Q: The target is a thioesterase superfamily protein from Gammaproteobacteria: MTSDDKIPAGFHLVEAAPGFDVHMGNIYIKEAGEKKVLGFRVQDYHLNKAGTCHGGVLTYLADMQLVAVQDQISSNNFHFPTKNLDIDFIAPVPRGAWLEIEADLVRETKGTLYSHAVMKVDDRIVVRTTACYHIAQ

The starting antibody Fv, numbered sequentially along each chain, is: VH: EVQLVESGGGLVQPGGSLRLSCAASGFPFSLHFMSWVRQAPGKGPEWVANINLSNRHTHYVDSVKGRFTISRDNAKNSLYLQMNSLRAEDTAVYYCARIYFFYGFFAYWGQGTLVTVSS VL: DIQMTQSPSSLSASVGDRVTVTCRASEFVNVYVNWYQQKPGKAPKVLIYAASYLQSGVPSRFSGSGSGTDFTLTISSLQPEDFATYYCQQSYSSDATFGQGTKLEIK

Folding the sequences together gives this model.
């Protein structure tokens, strides 16, 4: 579902690295005023046995909040390993859902990034998450 | 297809100034971090400067700090490098590059523009 | 800053040969080494990033390995278009240091 008109207007494909990210499917990004929003289409291979999006997929997407806040980062570093990821799975995410991830950088110290994000389906929050990333030196 | 086209290079005396431009097309320029990378004759490339999605966050290699300014105009899909107080050691081909931020590699490069600083 | 030392500085080989180029970092860089190909009069082109990941559109005869300080680029069966200069680059530190290059020439 990547080459047809099922992707909402304004979203552009984020370049994926080979490896784990390739298996997870395409992530998209758009400008929304001064913010960036990530987008993701839930595919059949993302589903758990109950037929909703697997919590592990949502965990991967929560970790990707870093991509949404990358422009807010002032340090000149390339590597921000995850230190902590806290996730509330608020509502089931159905097959075929278009997830939008809205994130903010809360604080940047010399050694740590703090961010939080929500994921939405049809403007309803389905995930709430916070993250800490190490600023590699 | 991604295209990056540099211009503005030339011959300049030490202490002089030049402004390099890079015209970008084939991708959503405003959603990509950009860099300048230079390569002196017979040497490997050297990163010069990075810019985030706007002019808010810029970074420079120490040898050019205070002399060079990277900037962008997202409405014109253009990247710039203002080079002041030029020195002989700034002689190089200057490349406009699109950087993959989280892996720190330069995914796309222009063809370069030559800057020669010589008396 | 982190220095990247490539060896050999030049290499002669024939079409069909297996070619190996090495890169040593002066400090630990984990897997954050990228490899580039550059032909005369052209810009560098990325081949491998993060030591072992093949960039999209790069032929599978190119491969990379290594971690820590020692890294290798391998071309499994050399083709006429592979004669070029190859650079490694670390992206562990913000300086993004490149090696001096390995020139691969036709024998």
């Amino acid at each position: 579902m990547t080459s047809d008109d099922k992707i909402p207007a304004g979203f552009h494909l984020v370049e994926a690295a080979p490896g784990f990210d390739v298996h997870m499917g395409n992530i998209y990004i758009k400008e929304a005023g001064e913010k960036k929003v990530l987008g993701f289409r839930v595919q059949d291979y993302h589903l758990n046995k109950a037929g909703t999006c697997h919590g592990g997929v949502l965990t991967y997407l929560a970790d990707m909040q870093l991509v949404a806040v990358q422009d807010q980062i002032s340090s000149n570093n390339f590597h921000f390993p995850t230190k902590n990821l806290d996730i509330d799975f608020i509502a089931p995410v159905p097959r075929g859902a278009w997830l939008e991830i809205e994130a903010d950088l809360v604080r940047e110290t010399k050694g740590t990034l703090y961010s939080h994000a929500v994921m939405k389906v049809d403007d309803r929050i389905v995930v709430r998450t916070t993250a800490c990333y190490h600023i590699a030196q | 297809e991604v295209q990056l086209v540099e211009s503005g290079g030339g011959l300049v005396q030490p202490g002089g100034s030049l402004r390099l431009s890079c015209a970008a097309s084939g991708f959503p320029f405003s959603l990509h971090f950009m860099s300048w990378v230079r390569q002196a004759p017979g040497k490997g490339p050297e990163w010069v400067a990075n810019i985030n999605l706007s002019n808010r966050h810029t970074h420079y290699v120490d040898s050019v700090k205070g002399r060079f300014t990277i900037s962008r105009d997202n409405a014109k899909n253009s990247l710039y490098l203002q080079m002041n107080s030029l020195r002989a050691e700034d002689t190089a081909v200057y490349y406009c590059a699109r950087i993959y931020f989280f892996y720190g590699f330069f995914a796309y490069w222009g063809q370069g523009t030559l800057v020669t600083v010589s008396s | 800053d982190i220095q990247m030392t490539q060896s050999p500085s030049s290499l002669s080989a024939s079409v069909g040969d297996r070619v190996t180029v090495t890169c040593r970092a002066s400090e630990f860089v984990n897997v954050y080494v990228n490899w580039y190909q550059q032909k005369p009069g052209k810009a560098p082109k990325v081949l491998i990033y993060a030591a072992s990941y093949l960039q999209s559109g790069v032929p599978s005869r190119f491969s990379g390995s290594g971690s820590g300080t020692d890294f290798t680029l391998t071309i499994s069966s050399l083709q006429p278009e592979d004669f070029a200069t190859y650079y490694c680059q670390q992206s562990y530190s913000s300086d993004a240091t490149f090696g001096q290059g390995t020139k691969l020439e036709i024998k």

A: All structures and outcomes here come from computer prediction, with nothing measured at the bench.

Q: What does histidine in place of VH Leu31 do? This CDR-H1 leucine rests against the target's His12, Ile29, Glu31 and Lys36.

A: It is predicted to destabilize the complex greatly. Histidine keeps only His12 and Ile29, so a flat, polar ring probably fits less well than leucine. The starting design remains the reference.

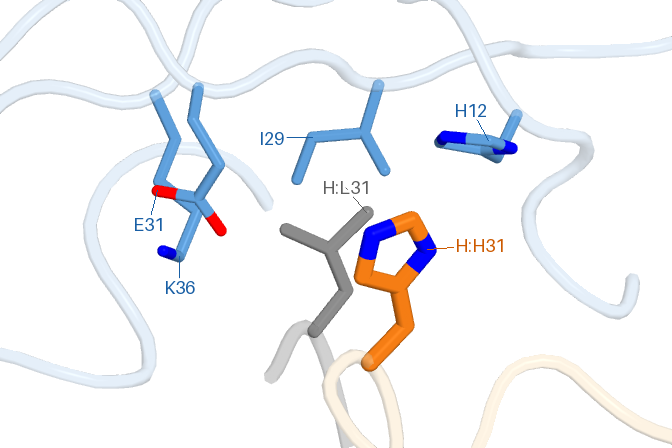
Histidine (orange) in place of VH Leu31 (gray), with target His12, Ile29, Glu31 and Lys36 (blue). Only one of the repeated predictions is pictured each time, with dashes for its possible hydrogen bonds; the discussion ignores those that don't recur across predictions.

Q: What about leucine in place of VH Pro28, which touches target His12, together with serine in place of VL Tyr32, which touches target His79?

A: This mutant is a poorer predicted binder. Leucine still meets His12, but serine has no lasting contact. Losing either the aromatic ring or proline's rigidity could be responsible.

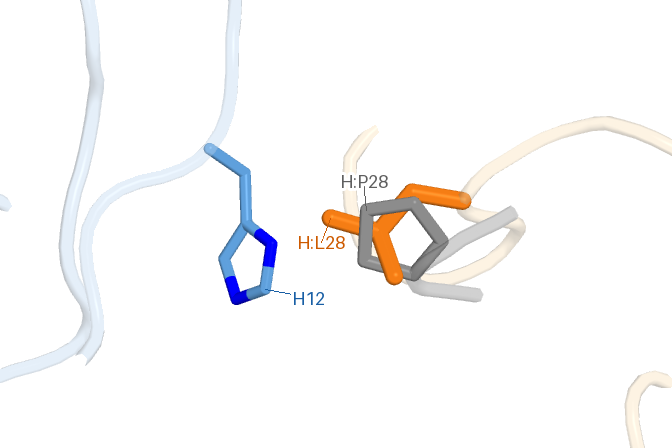
Leucine in place of VH Pro28, with target His12.

Q: And asparagine in place of VH Tyr103, which lies against target Ala17 from CDR-H3?

A: Predicted binding is about the same. Asparagine leaves Ala17 and only grazes target Phe78, suggesting that the tyrosine contributes little. The reference stays.

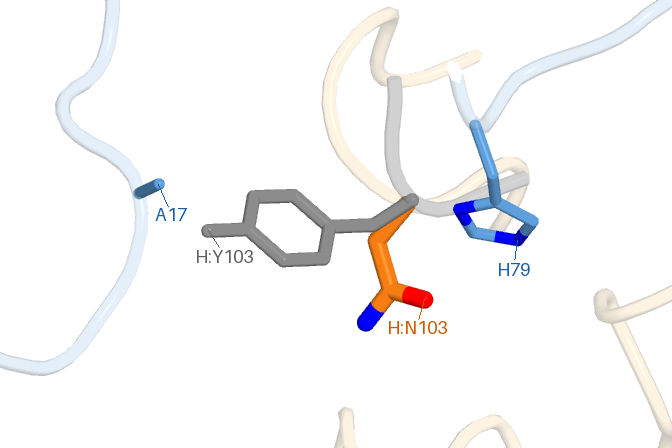
Asparagine in place of VH Tyr103, with target Ala17 and His79.

Q: VH Ser30 hydrogen-bonds to target Glu31. How does aspartate in its place fare?

A: The mutant is a far poorer predicted binder. Two negative charges now sit close together and probably repel, and several more distant hydrogen bonds to the target's backbone vanish.

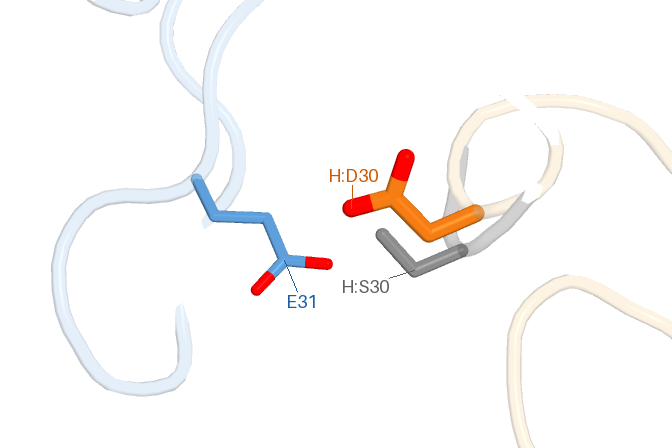
Aspartate in place of VH Ser30, with target Glu31.

Q: What about phenylalanine in place of VL Ala96, a CDR-L3 residue that just brushes target Phe78?

A: That is predicted to stabilize the complex, and it becomes the reference. The ring packs against the target's Asn76 and Phe78, while VH Phe33 and Phe101 also reach Phe78. This aromatic cluster apparently outweighs a few contacts lost elsewhere.

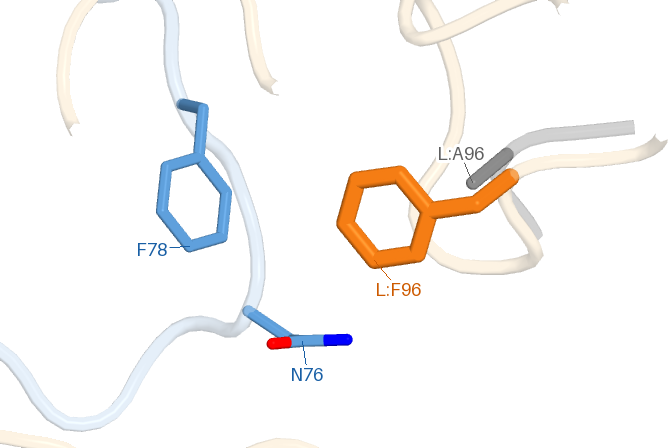
Phenylalanine in place of VL Ala96, with target Asn76 and Phe78.

Q: And proline in place of VH Ser54, which lightly touches target Asp71 from CDR-H2?

A: A large destabilization is predicted. Proline makes no stable contact, and neighboring VH Leu53 loses both its backbone hydrogen bond to Asp71 and its packing on target Lys36. Proline, rigid and lacking a backbone NH, may distort the loop.

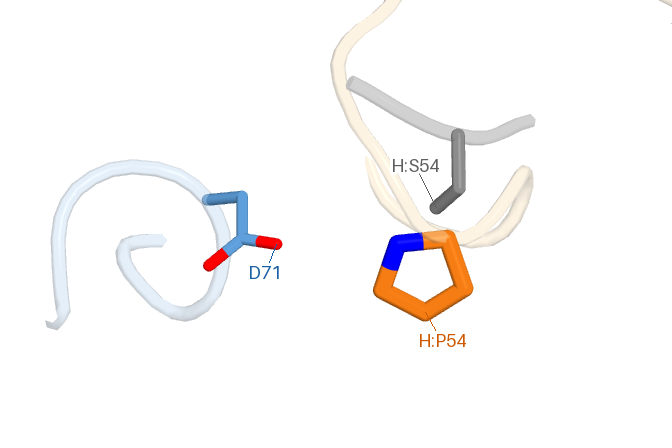
Proline in place of VH Ser54, with target Asp71.

Q: Suppose there is phenylalanine in place of VH Asn52, which grazes target Asp71, and tryptophan in place of VH Ile99, which leans on target Phe78?

A: The pair makes a much poorer predicted binder. The mutant cannot be placed reliably on the target, so its contacts are unknown. Crowding is plausible, but neither change can be singled out.

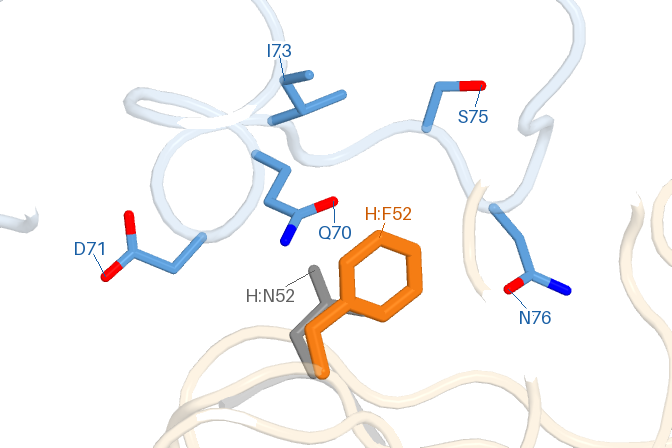
Phenylalanine in place of VH Asn52, with target Gln70, Asp71, Ile73, Ser75 and Asn76.

Q: How about tyrosine in place of VL Ser93, which hardly reaches target Gln137?

A: The complex's predicted stability is essentially unchanged. Tyrosine does pack against Gln137, but this terminal residue may be too mobile to offer much. The change is not kept.

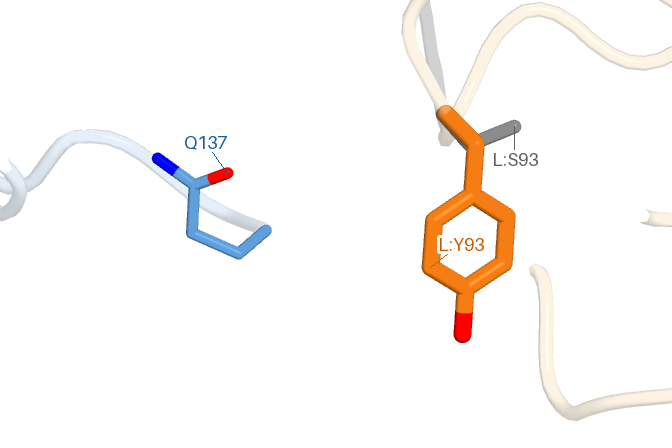
Tyrosine in place of VL Ser93, with target Gln137.

Q: And serine in place of VH Gly104, in faint contact with target Phe78?

A: The prediction hardly moves, so glycine stays. Serine's contact is just as faint, and VL Phe96 loses its packing on Phe78. The contacts don't explain why that costs so little.

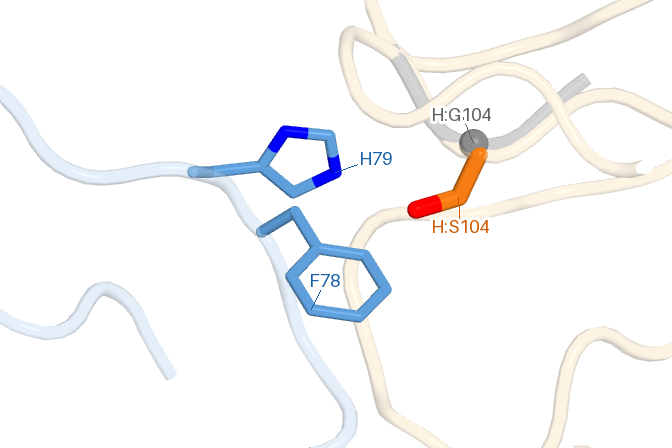
Serine in place of VH Gly104, with target Phe78 and His79.

Q: In the reference, VH Phe102 sits against Val67 on a target helix. What does isoleucine in its place do?

A: It is predicted to destabilize the complex. Isoleucine loses Val67 and only skims the target's Phe78 and His79. The shorter, branched side chain probably cannot reach the helix.

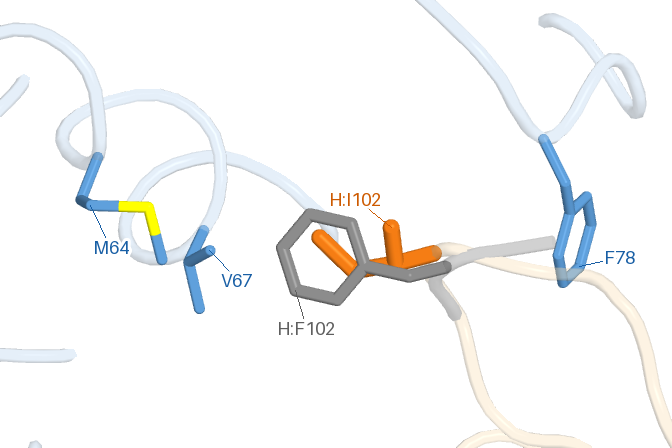
Isoleucine in place of VH Phe102, with target Met64, Val67 and Phe78.

Q: What about serine in place of VH Asn52, which grazes target Asp71, with lysine in place of VH Arg56, which has no consistent target contact?

A: Together they give a better predicted binder, the new reference. Ser52 hydrogen-bonds to Asp71 and Lys56 forms a salt bridge with it. VH Ser54 also gains a hydrogen bond to Asp71, and VH His57 one to its backbone. Surrounding the acid with donors and a positive charge likely helps, though the credit cannot be divided between the changes.

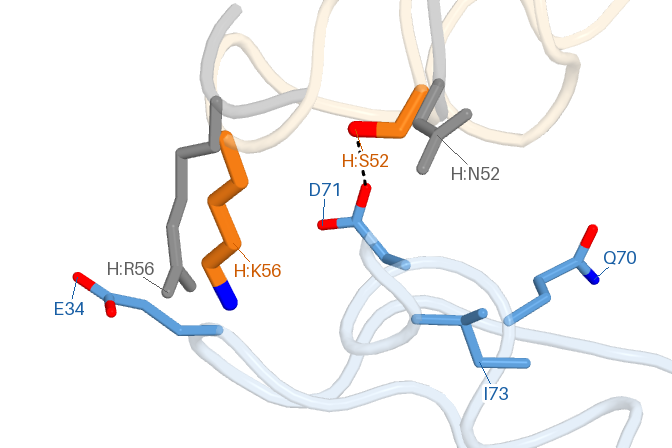
Serine in place of VH Asn52 and lysine in place of VH Arg56, with target Glu34, Gln70, Asp71 and Ile73.

Q: VH Phe101 nestles among the target's Gln70, Phe78 and Phe80. What happens with glutamate in its place?

A: The complex is predicted to be far less stable. Glutamate hydrogen-bonds to Gln70 and still touches Phe78, but loses Phe80. One hydrogen bond probably cannot pay for putting a charge in this greasy patch.

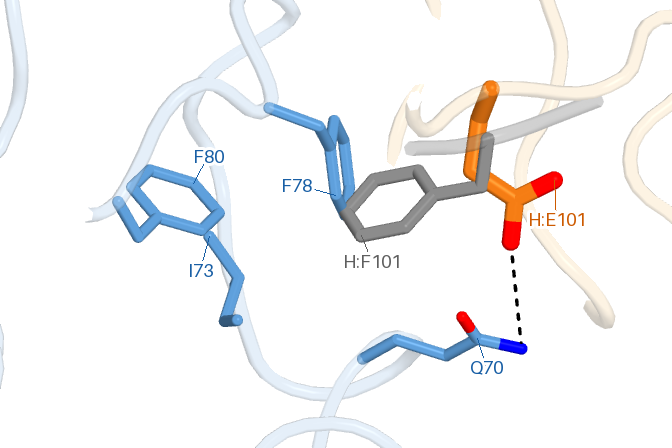
Glutamate in place of VH Phe101, with target Gln70, Ile73, Phe78 and Phe80.

Q: And phenylalanine in place of VH Tyr100, which packs against target Glu15 and hydrogen-bonds to its backbone?

A: As a predicted binder it is on a par with the reference, which stays. The packing survives without the hydrogen bond, so the hydroxyl seems dispensable.

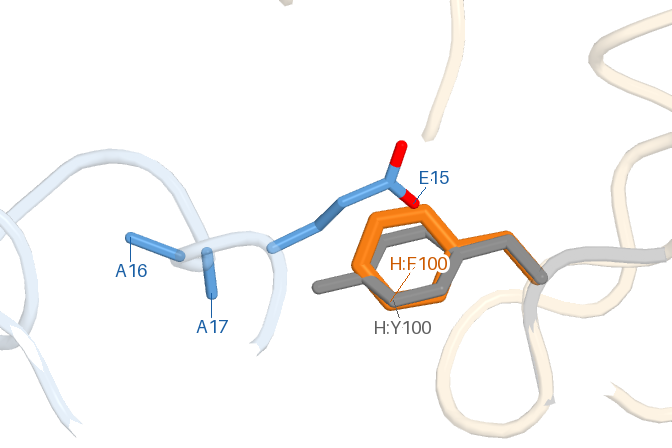
Phenylalanine in place of VH Tyr100, with target Glu15, Ala16 and Ala17.

Q: What about arginine in place of that same VH Tyr100, against target Glu15?

A: This change is predicted to stabilize the complex and is carried forward. Arginine packs against Glu15, forms a salt bridge with it, and hydrogen-bonds to the backbone of the target's Glu15 and Ala16. VH Arg98 gives up its own salt bridge to Glu15, but Arg100 seems to offer more by combining charge, packing and backbone bonds.

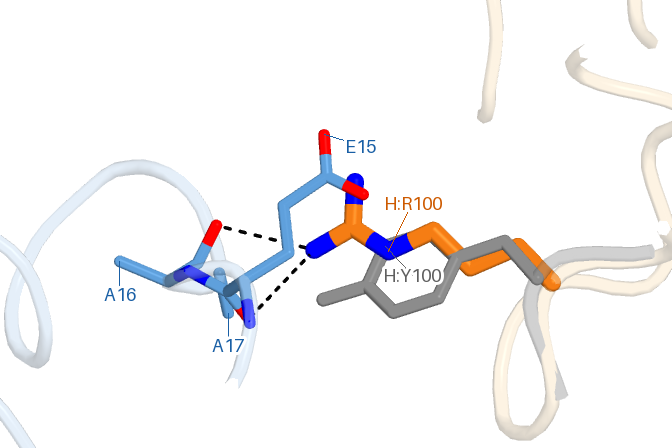
Arginine in place of VH Tyr100, with target Glu15, Ala16 and Ala17.

Q: And leucine in place of VH Ser30, with asparagine in place of VH Ser54? These serines hydrogen-bond to the target's Glu31 and Asp71, respectively.

A: The result is a poorer predicted binder. Leucine touches Glu31 but cannot hydrogen-bond through its side chain. Asparagine bonds to Asp71, yet the backbone bond from position 54 disappears, as does that of VH His57 to Asp71. Either change might account for the decline.

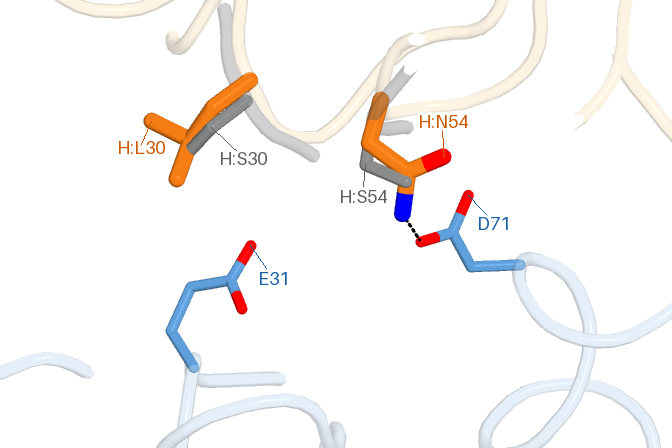
Leucine in place of VH Ser30 and asparagine in place of VH Ser54, with target Glu31 and Asp71.

Q: Which design is best overall?

A: The one with VL Phe96 and VH Ser52, Lys56 and Arg100. It is a far better predicted binder than the start, with a confidently modelled interface: VH: EVQLVESGGGLVQPGGSLRLSCAASGFPFSLHFMSWVRQAPGKGPEWVANISLSNKHTHYVDSVKGRFTISRDNAKNSLYLQMNSLRAEDTAVYYCARIRFFYGFFAYWGQGTLVTVSS VL: DIQMTQSPSSLSASVGDRVTVTCRASEFVNVYVNWYQQKPGKAPKVLIYAASYLQSGVPSRFSGSGSGTDFTLTISSLQPEDFATYYCQQSYSSDFTFGQGTKLEIK

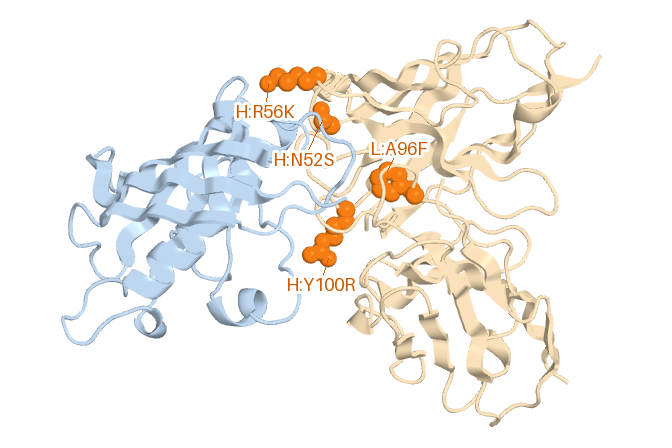
The final complex, with the target pale blue, the binder pale orange and the changed side chains as orange spheres.

Q: What does this target want from a binder?

A: The predictions favor aromatic rings at VH 101, VH 102 and VL 96, covering the target's Val67, Phe78 and Phe80, and leucine at VH 31 against target Ile29 and its neighbors. They also favor partners for the target's acids: arginine at VH 100 for Glu15, serine at VH 30 for Glu31, and serines at VH 52 and 54 with lysine at VH 56 for Asp71. VH 103, VH 104 and VL 93 tolerate the changes tried, without gain.

They disfavor negative charge at VH 30 or 101, histidine at VH 31, proline at VH 54, isoleucine at VH 102, and bulky rings at VH 52 and 99 together.